The target is a bacterial SnoaL-like domain-containing protein.

Target sequence: MALTEQKFKTWLSAYGRAWEARDGTAFAKLFADNALYYWTPFAEPKKGPAEIAAAFLAASNGQREIDFGARVLYVQAQLGAAHWSCAFTRARTGRRVHLDGVLVVQFDDGGKALSLREWWHTDER

Starting nanobody, numbered sequentially along the chain: QVQLQESGGGLVQPGGSLRLSCAASGTTVSTYVMGWYRQAPGKERELVASIYSDGLTKYAESVEGRFTISRDNVKNTLYLQMNSLKPEDTAMYYCRDKPYDSWGQGTQVTVSS

This is the structural model for those sequences.
Amino acid sequence: MALTEQKFKTWLSAYGRAWEARDGTAFAKLFADNALYYWTPFAEPKKGPAEIAAAFLAASNGQREIDFGARVLYVQAQLGAAHWSCAFTRARTGRRVHLDGVLVVQFDDGGKALSLREWWHTDER
Amino acid sequence: QVQLQESGGGLVQPGGSLRLSCAASGTTVSTYVMGWYRQAPGKERELVASIYSDGLTKYAESVEGRFTISRDNVKNTLYLQMNSLKPEDTAMYYCRDKPYDSWGQGTQVTVSS
Repeated sequence: MALTEQKFKTWLSAYGRAWEARDGTAFAKLFADNALYYWTPFAEPKKGPAEIAAAFLAASNGQREIDFGARVLYVQAQLGAAHWSCAFTRARTGRRVHLDGVLVVQFDDGGKALSLREWWHTDER
Repeated sequence: QVQLQESGGGLVQPGGSLRLSCAASGTTVSTYVMGWYRQAPGKERELVASIYSDGLTKYAESVEGRFTISRDNVKNTLYLQMNSLKPEDTAMYYCRDKPYDSWGQGTQVTVSS
């Protein structure tokens, strides 16, 4: 089944909810068994749901007051692109961090991410 | 095209209460995740409360115990009940449909003695 804007918004909501709850189990369920997650363009991808969830939990540890949002930019075939933002408070410092970026997801037929690529900037106050 | 319209703001004394409403069209308030935000002059918008599709709610520490987010799926309307209001709650309040990045026009809440 081809990806629709509504299906992509549903996936983005689940992605955001998992991040906001720091729920590694929910986060892992978003990805196909052979998924590749390109956290940045400079590093090797995280491979498969277990490695992806472990990296997610490590990165989100110490984040509080997490607020994720996204806007669909493009959907065609099995590919979706979105502008996303995430704000959170760093527990150790109390400083507010803003992430702003673009993600591109390629989905399998079951609605799981096969490939997720991100580009983002960070601003800390 | 999602449209959100806030109402229910006003001037209230410290300790008072207000109930904000957000009428939605082009989206269903129960399908994804909805949030209330506020912005004081010179400050960035901050999340106040969220409600997820299954009814789970989340609150900013500054309002927990005083504010309640809820929705009426029949009226397709989001609510924020604000009790024990403080001068620090003075802000323009907005509702948001988070996966659509849609915002309302805002309703002003002013808490002043």

Every structure and outcome here comes from computation, and none from measurement.

## Mutant 1

On this prediction, Y100K with D101L would make binding far weaker. In the starting binder's CDR3 loop, Tyr100 rests against target Lys9, and Asp101 against target Arg71. The mutant has no reliable placement, so we have no new contacts to read, though a lysine beside Lys9 may be repelled. We keep the starting design.

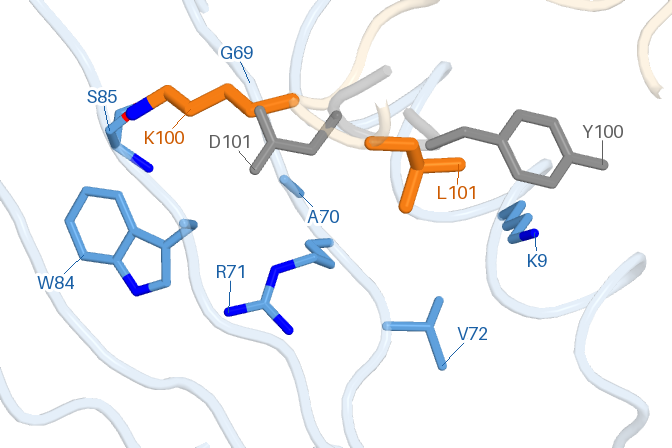
Y100K and D101L overlaid on the earlier pose near target Lys9 and Arg71, with old side chains gray, new ones orange and target residues blue. Here and below, any dashes link polar atoms that lie close in one sampled model; the discussion ignores those that don't recur across predictions.

## Mutant 2

The predicted effect of L56P, P99Y and Y100R is better engagement of the target. Binder Pro99 touches target Lys9, whereas Tyr99 reaches Leu12, Ser13, Phe68 and Ala70, spanning a helix and a strand. Binder Tyr32 also gains contact with target Ser13, and binder Lys98 a hydrogen bond to the target's Phe68 backbone.

An aromatic ring on this largely nonpolar patch is the likeliest explanation, although the mutations come together. Position 56 in CDR2 only grazes target Arg17 either way, and Arg100 puts a like charge near target Lys9. We carry all three forward.

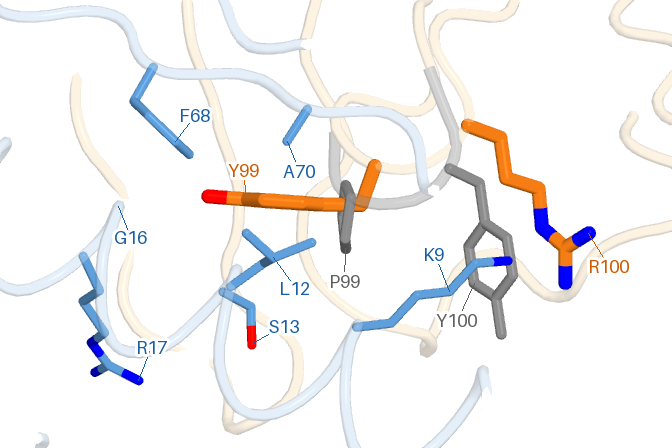
P99Y and Y100R with target Lys9, Leu12, Ser13, Phe68 and Ala70.

## Mutant 3

For Y32H with Y52F, the prediction is a large setback. Tyr32 in CDR1 lies along target Lys9, Thr10 and Ser13 and hydrogen-bonds to Gln6 and Thr10. Tyr52 in CDR2 leans on target Arg17 and hydrogen-bonds to Glu20. No dependable pose emerges, perhaps partly because phenylalanine lacks the hydroxyl for that last bond. Both tyrosines stay.

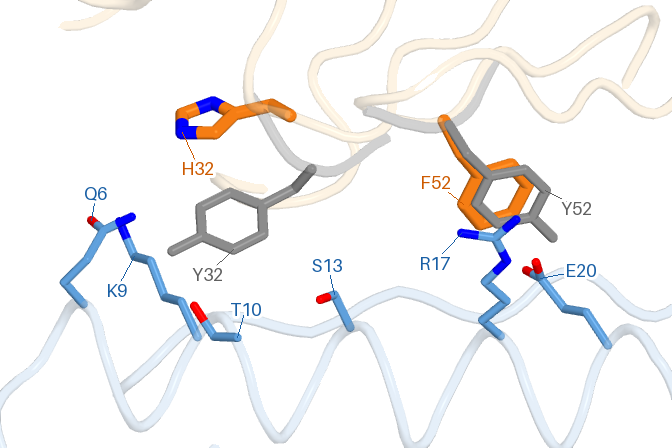
Y32H and Y52F on the earlier pose, near target Gln6, Thr10, Arg17 and Glu20.

## Mutant 4

When K98N and Y99R enter the best design so far, predicted binding is greatly weakened. Binder Lys98 forms salt bridges with target Glu20 and Asp67, which a short, neutral asparagine cannot do. Arginine at 99 meanwhile offers charge to a largely nonpolar patch. Either could explain why the model cannot place this mutant, and we keep neither.

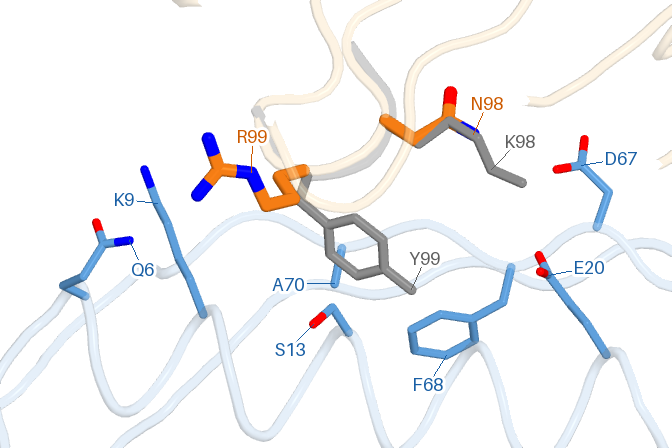
K98N and Y99R on the earlier pose, near target Glu20, Asp67 and Phe68.

## Mutant 5

Swapping in Y32Q and R96T is expected to give a stronger binder. Gln32 trades the tyrosine's broad contacts for a hydrogen bond to target Lys9, a natural partner for its amide oxygen. In CDR3, Arg96 only brushes target Asp67 and Ser85, and Thr96 makes no lasting contact. These contacts do not clearly explain the gain. Both mutations go forward.

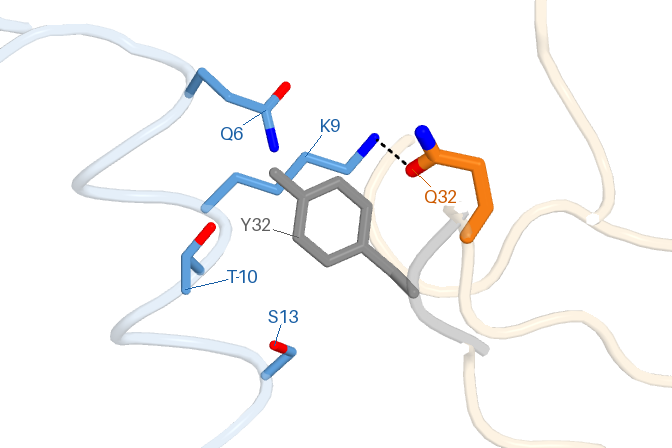
Y32Q with target Gln6, Lys9, Thr10 and Ser13.

## Mutant 6

Relative to the best design so far, Q32Y, P56V and Y99P make the computed interaction far weaker. Gln32's bond to target Lys9 and Pro56's slight touch on target Arg17 give way to an uncertain pose. I suspect the loss of the Tyr99 ring, though the starting design does dock with both Pro99 and Tyr32. We discard this mutant.

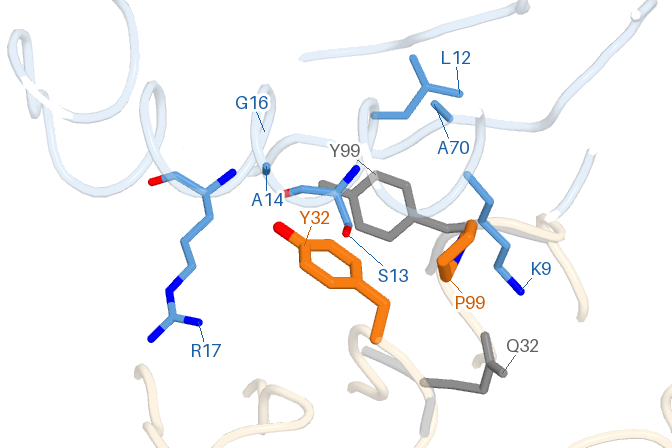
Y99P and Q32Y on the earlier pose, near target Lys9, Leu12 and Ser13.

## Mutant 7

On this prediction, K58A with K98W would weaken binding severely. Lys58 in CDR2 pairs with target Glu20 and hydrogen-bonds to the Ile66 backbone, while binder Lys98 pairs with target Glu20 and Asp67. Removing both charges plausibly leaves this acidic patch poorly matched. No trustworthy complex results, and the lysines stay.

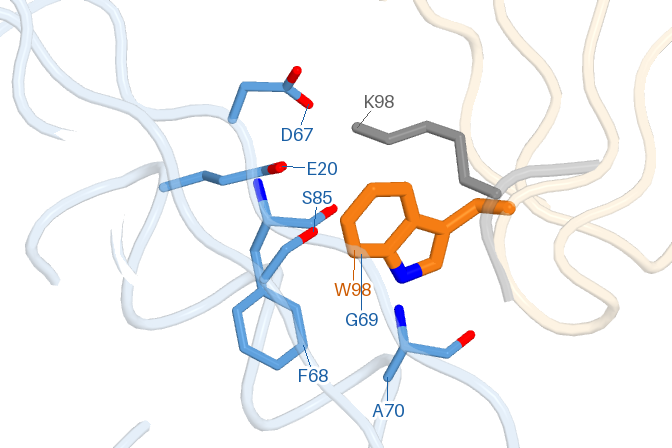
K98W on the earlier pose, near target Glu20, Asp67 and Phe68.

## Mutant 8

The modelled effect of Y52R with K98R is sharply reduced engagement, without a settled pose. Arginine preserves Lys98's charge, but its larger tip may fit poorly between target Glu20 and Asp67. At 52, it replaces a ring lying against target Arg17 with a potentially repelling charge. We cannot separate these effects, and we drop both mutations.

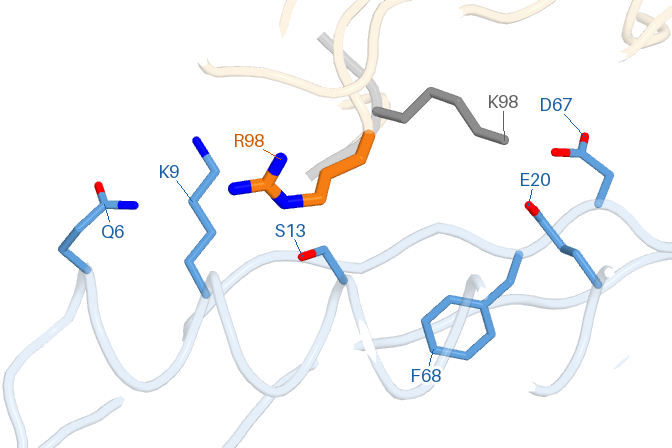
K98R on the earlier pose, near target Glu20, Asp67 and Phe68.

## Mutant 9

K58S, Y99K and R100F add up to a major predicted setback. Phe100 removes a like charge near target Lys9, but Ser58 cannot form the salt bridge to target Glu20, and Lys99 seems ill suited to target Leu12 and Phe68. That is inference, since the mutant finds no convincing position. Nothing carries forward.

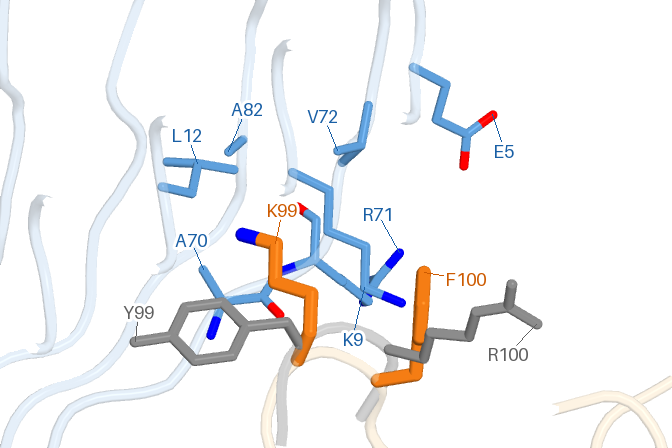
Y99K and R100F on the earlier pose, near target Lys9, Leu12 and Arg71.

## Mutant 10

When we introduce D97W and Y99N, computed binding falls steeply and the pose becomes unreliable. Asp97 in CDR3 hardly reaches target Lys9, but a bulky tryptophan might distort the loop. Small, polar Asn99 probably cannot cover the target surface that tyrosine does. We set both aside.

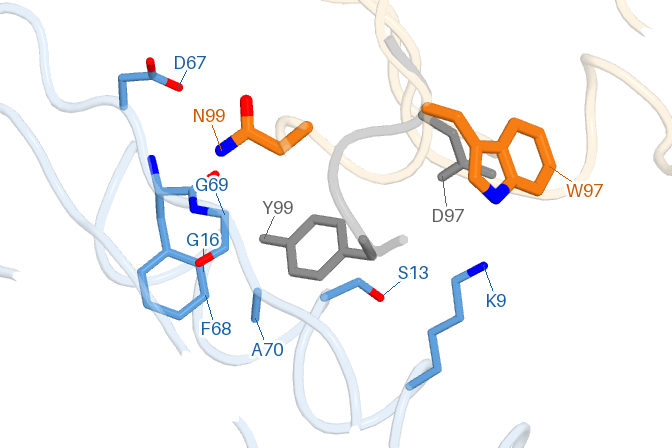
D97W and Y99N on the earlier pose, near target Lys9, Ser13 and Phe68.

## Mutant 11

Swapping in Y52F and Y99H is predicted to leave a much weaker binder, with no clear docking position. Both sites keep a ring, so a ring alone appears insufficient at one or both. Phe52 lacks the hydroxyl for target Glu20, and His99 offers target Leu12 and Phe68 a smaller, more polar surface. We retain the tyrosines.

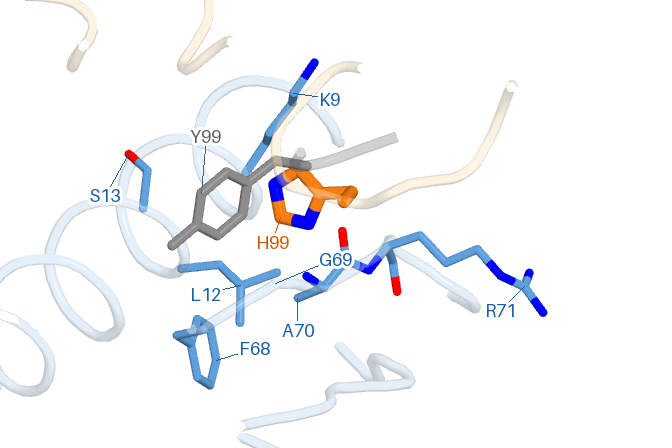
Y99H on the earlier pose, near target Leu12, Phe68 and Ala70.

## Mutant 12

Compared with the best design so far, Y52H and R100G make the modelled interaction much weaker. Here we can inspect the new contacts: His52 still lies against target Arg17 but loses the hydrogen bond to Glu20. That suggests the bond matters, although Gly100, which skims target Lys9, Ala70 and Arg71, may also loosen CDR3. Neither is kept.

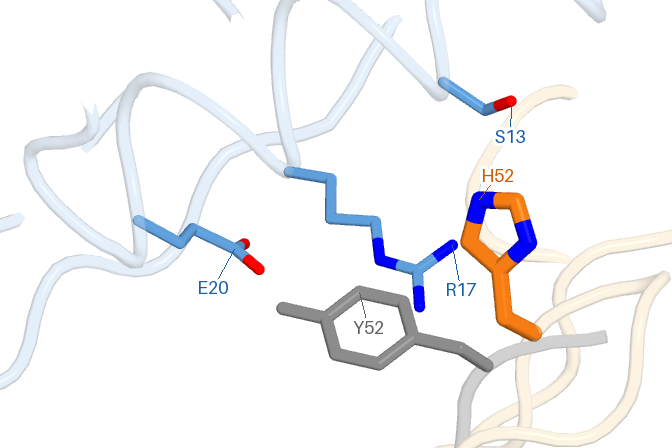
Y52H with target Ser13, Arg17 and Glu20.

## Mutant 13

On this prediction, D97N, R100I and D101Y would make binding weaker. Position 101 leaves target Arg71, and its tyrosine contacts Gly69, Ala70 and His83, with hydrogen bonds to Gly69 and Ser85. Binder Tyr99 also gains target Gly69, while Ile100 scarcely touches the target and Asn97 has no steady contact. The added contacts do not explain the decline, and we pass on this mutant.

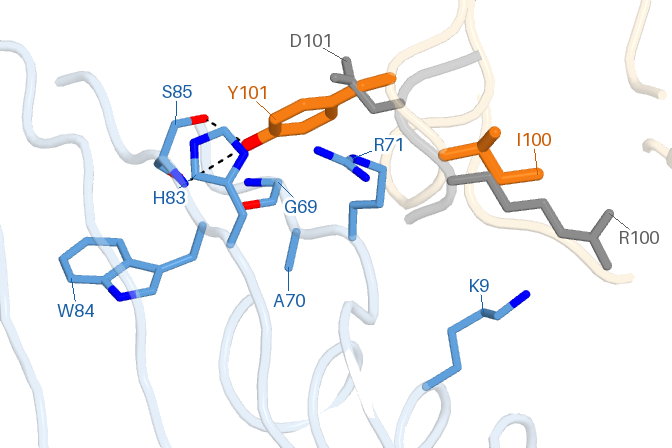
D101Y and R100I with target Gly69, Arg71, His83 and Ser85.

## Mutant 14

The expected effect of Q32Y, Y52Q and K98I is far poorer engagement, with no credible pose. Tyr32 is compatible with docking in earlier designs, so suspicion falls on the others. Gln52 removes the ring against target Arg17, and Ile98 has no charge for target Glu20 and Asp67. We keep none.

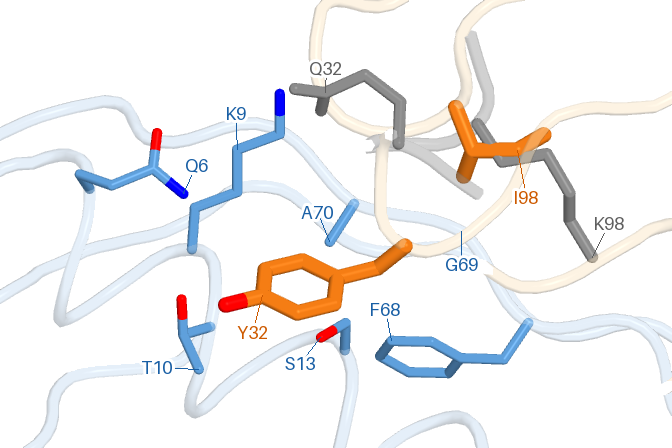
K98I and Q32Y on the earlier pose, near target Lys9, Phe68 and Ala70.

## Mutant 15

For Q32Y, Y99F and R100D, the predicted change is about neutral. Phe99 still covers target Leu12, Ser13, Phe68 and Ala70, and its backbone hydrogen-bonds to Lys9, so the hydroxyl at 99 may be dispensable. Asp100 turns a like-charge pairing with target Lys9 into a salt bridge. Tyr32 exchanges glutamine's bond for packing along the target helix and a bond to the Gln6 backbone. Gains and losses may cancel, and the best design so far stands.

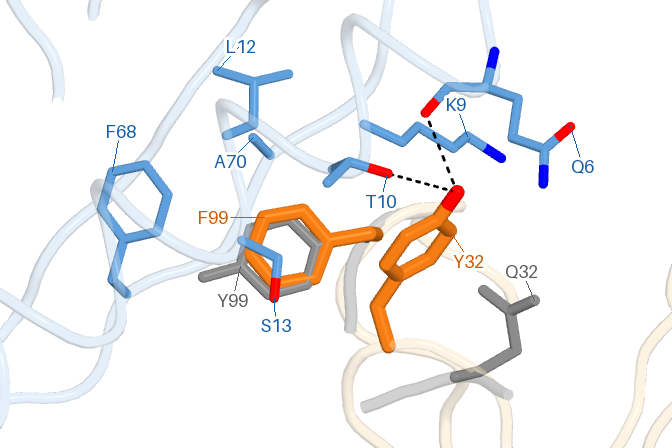
Y99F and Q32Y with target Gln6, Lys9, Leu12 and Phe68.

## Mutant 16

When Y52F, D97T and Y99F go in, predicted binding drops heavily, and the binder's placement is unresolved. We have just seen Phe99 tolerated in different company, and Asp97 has little target contact. Losing Tyr52's bond to target Glu20 is therefore my leading suspect, though Thr97 could alter the loop. We discard all three.

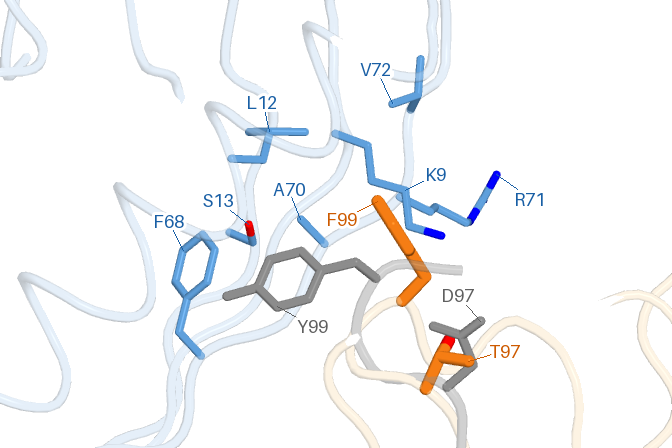
Y99F and D97T on the earlier pose, near target Lys9, Leu12 and Phe68.

## Mutant 17

Swapping in T96R and R100T is predicted to leave us a stronger binder. The restored Arg96 brushes target Asp67, Gly69 and Ser85, where threonine has no steady contact. Thr100 lightly touches target Lys9, Ala70 and Arg71, without arginine's like charge beside Lys9. Relief of that repulsion may help, as may a positive charge near Asp67, even though binder Glu44 loses its packing against target His98. We adopt both.

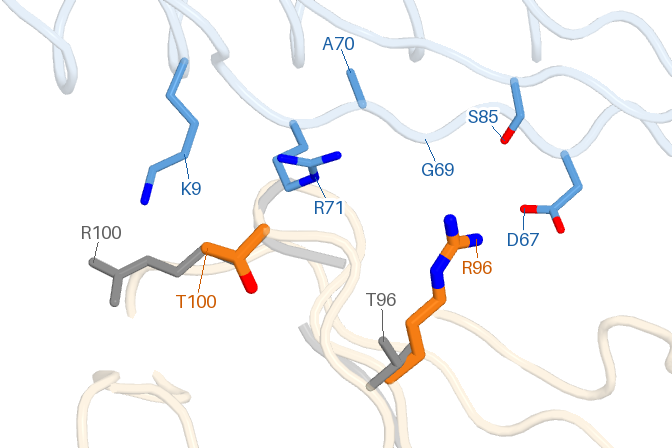
T96R and R100T with target Lys9, Asp67, Arg71 and Ser85.

## Mutant 18

Against the best design so far, Y99I and T100K make the computed interaction far weaker. Ile99 keeps target Lys9 and Ser13 but loses Leu12, Phe68 and Ala70, suggesting that a nonpolar side chain here also needs reach. Lys100 presses a like charge against target Lys9, and binder Gln32 loses its hydrogen bond to that residue. We keep neither mutation.

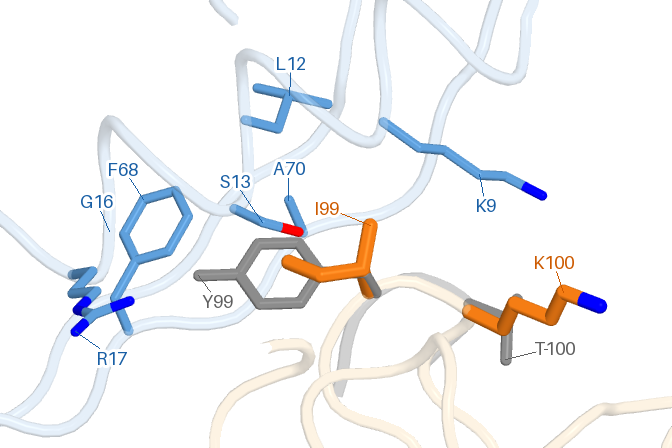
Y99I and T100K with target Lys9, Leu12, Ser13 and Phe68.

## What this target asks of a binder

The best design overall is mutant 17. It differs from the start by Y32Q, L56P, P99Y and Y100T, and is predicted to bind far better, with a confidently modelled interface.

Final sequence: QVQLQESGGGLVQPGGSLRLSCAASGTTVSTQVMGWYRQAPGKERELVASIYSDGPTKYAESVEGRFTISRDNVKNTLYLQMNSLKPEDTAMYYCRDKYTDSWGQGTQVTVSS

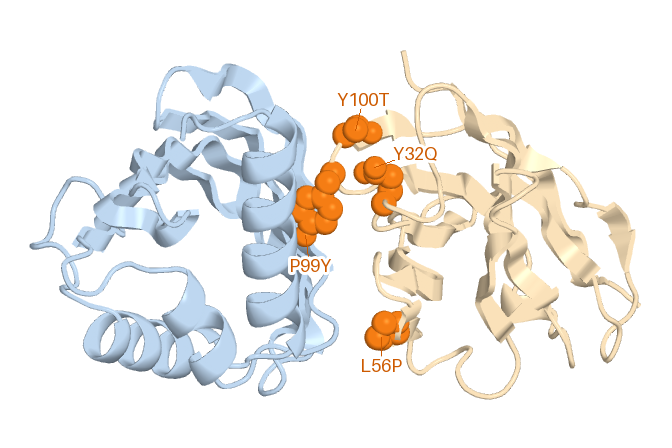
The whole final complex, with the target pale blue, the binder pale orange and side chains that differ from the start as orange spheres.

The predictions favor a large aromatic residue at binder position 99, tyrosine or perhaps phenylalanine, over target Leu12, Ser13, Phe68 and Ala70. They favor lysine at 98 between target Glu20 and Asp67, and lysine at 58 beside Glu20. At 52 they favor tyrosine, with its ring on target Arg17 and its hydroxyl toward Glu20. Near target Lys9, the best combination is a hydrogen-bonding Gln32 and a small, neutral Thr100. Because the mutations always come in groups, each preference is an inference.

Around this core, binder Asp101 rests on target Arg71. Binder Tyr37 and Leu47 meet target Asp67, while binder Asp54 and Glu44 pair with target Arg17 and Arg125 respectively, though these four positions are never varied.

Finally, the predictions argue against positive charge beside target Lys9, against small, charged or nonaromatic residues at 99, and against giving up the tyrosine and lysines that meet the target's acidic patch.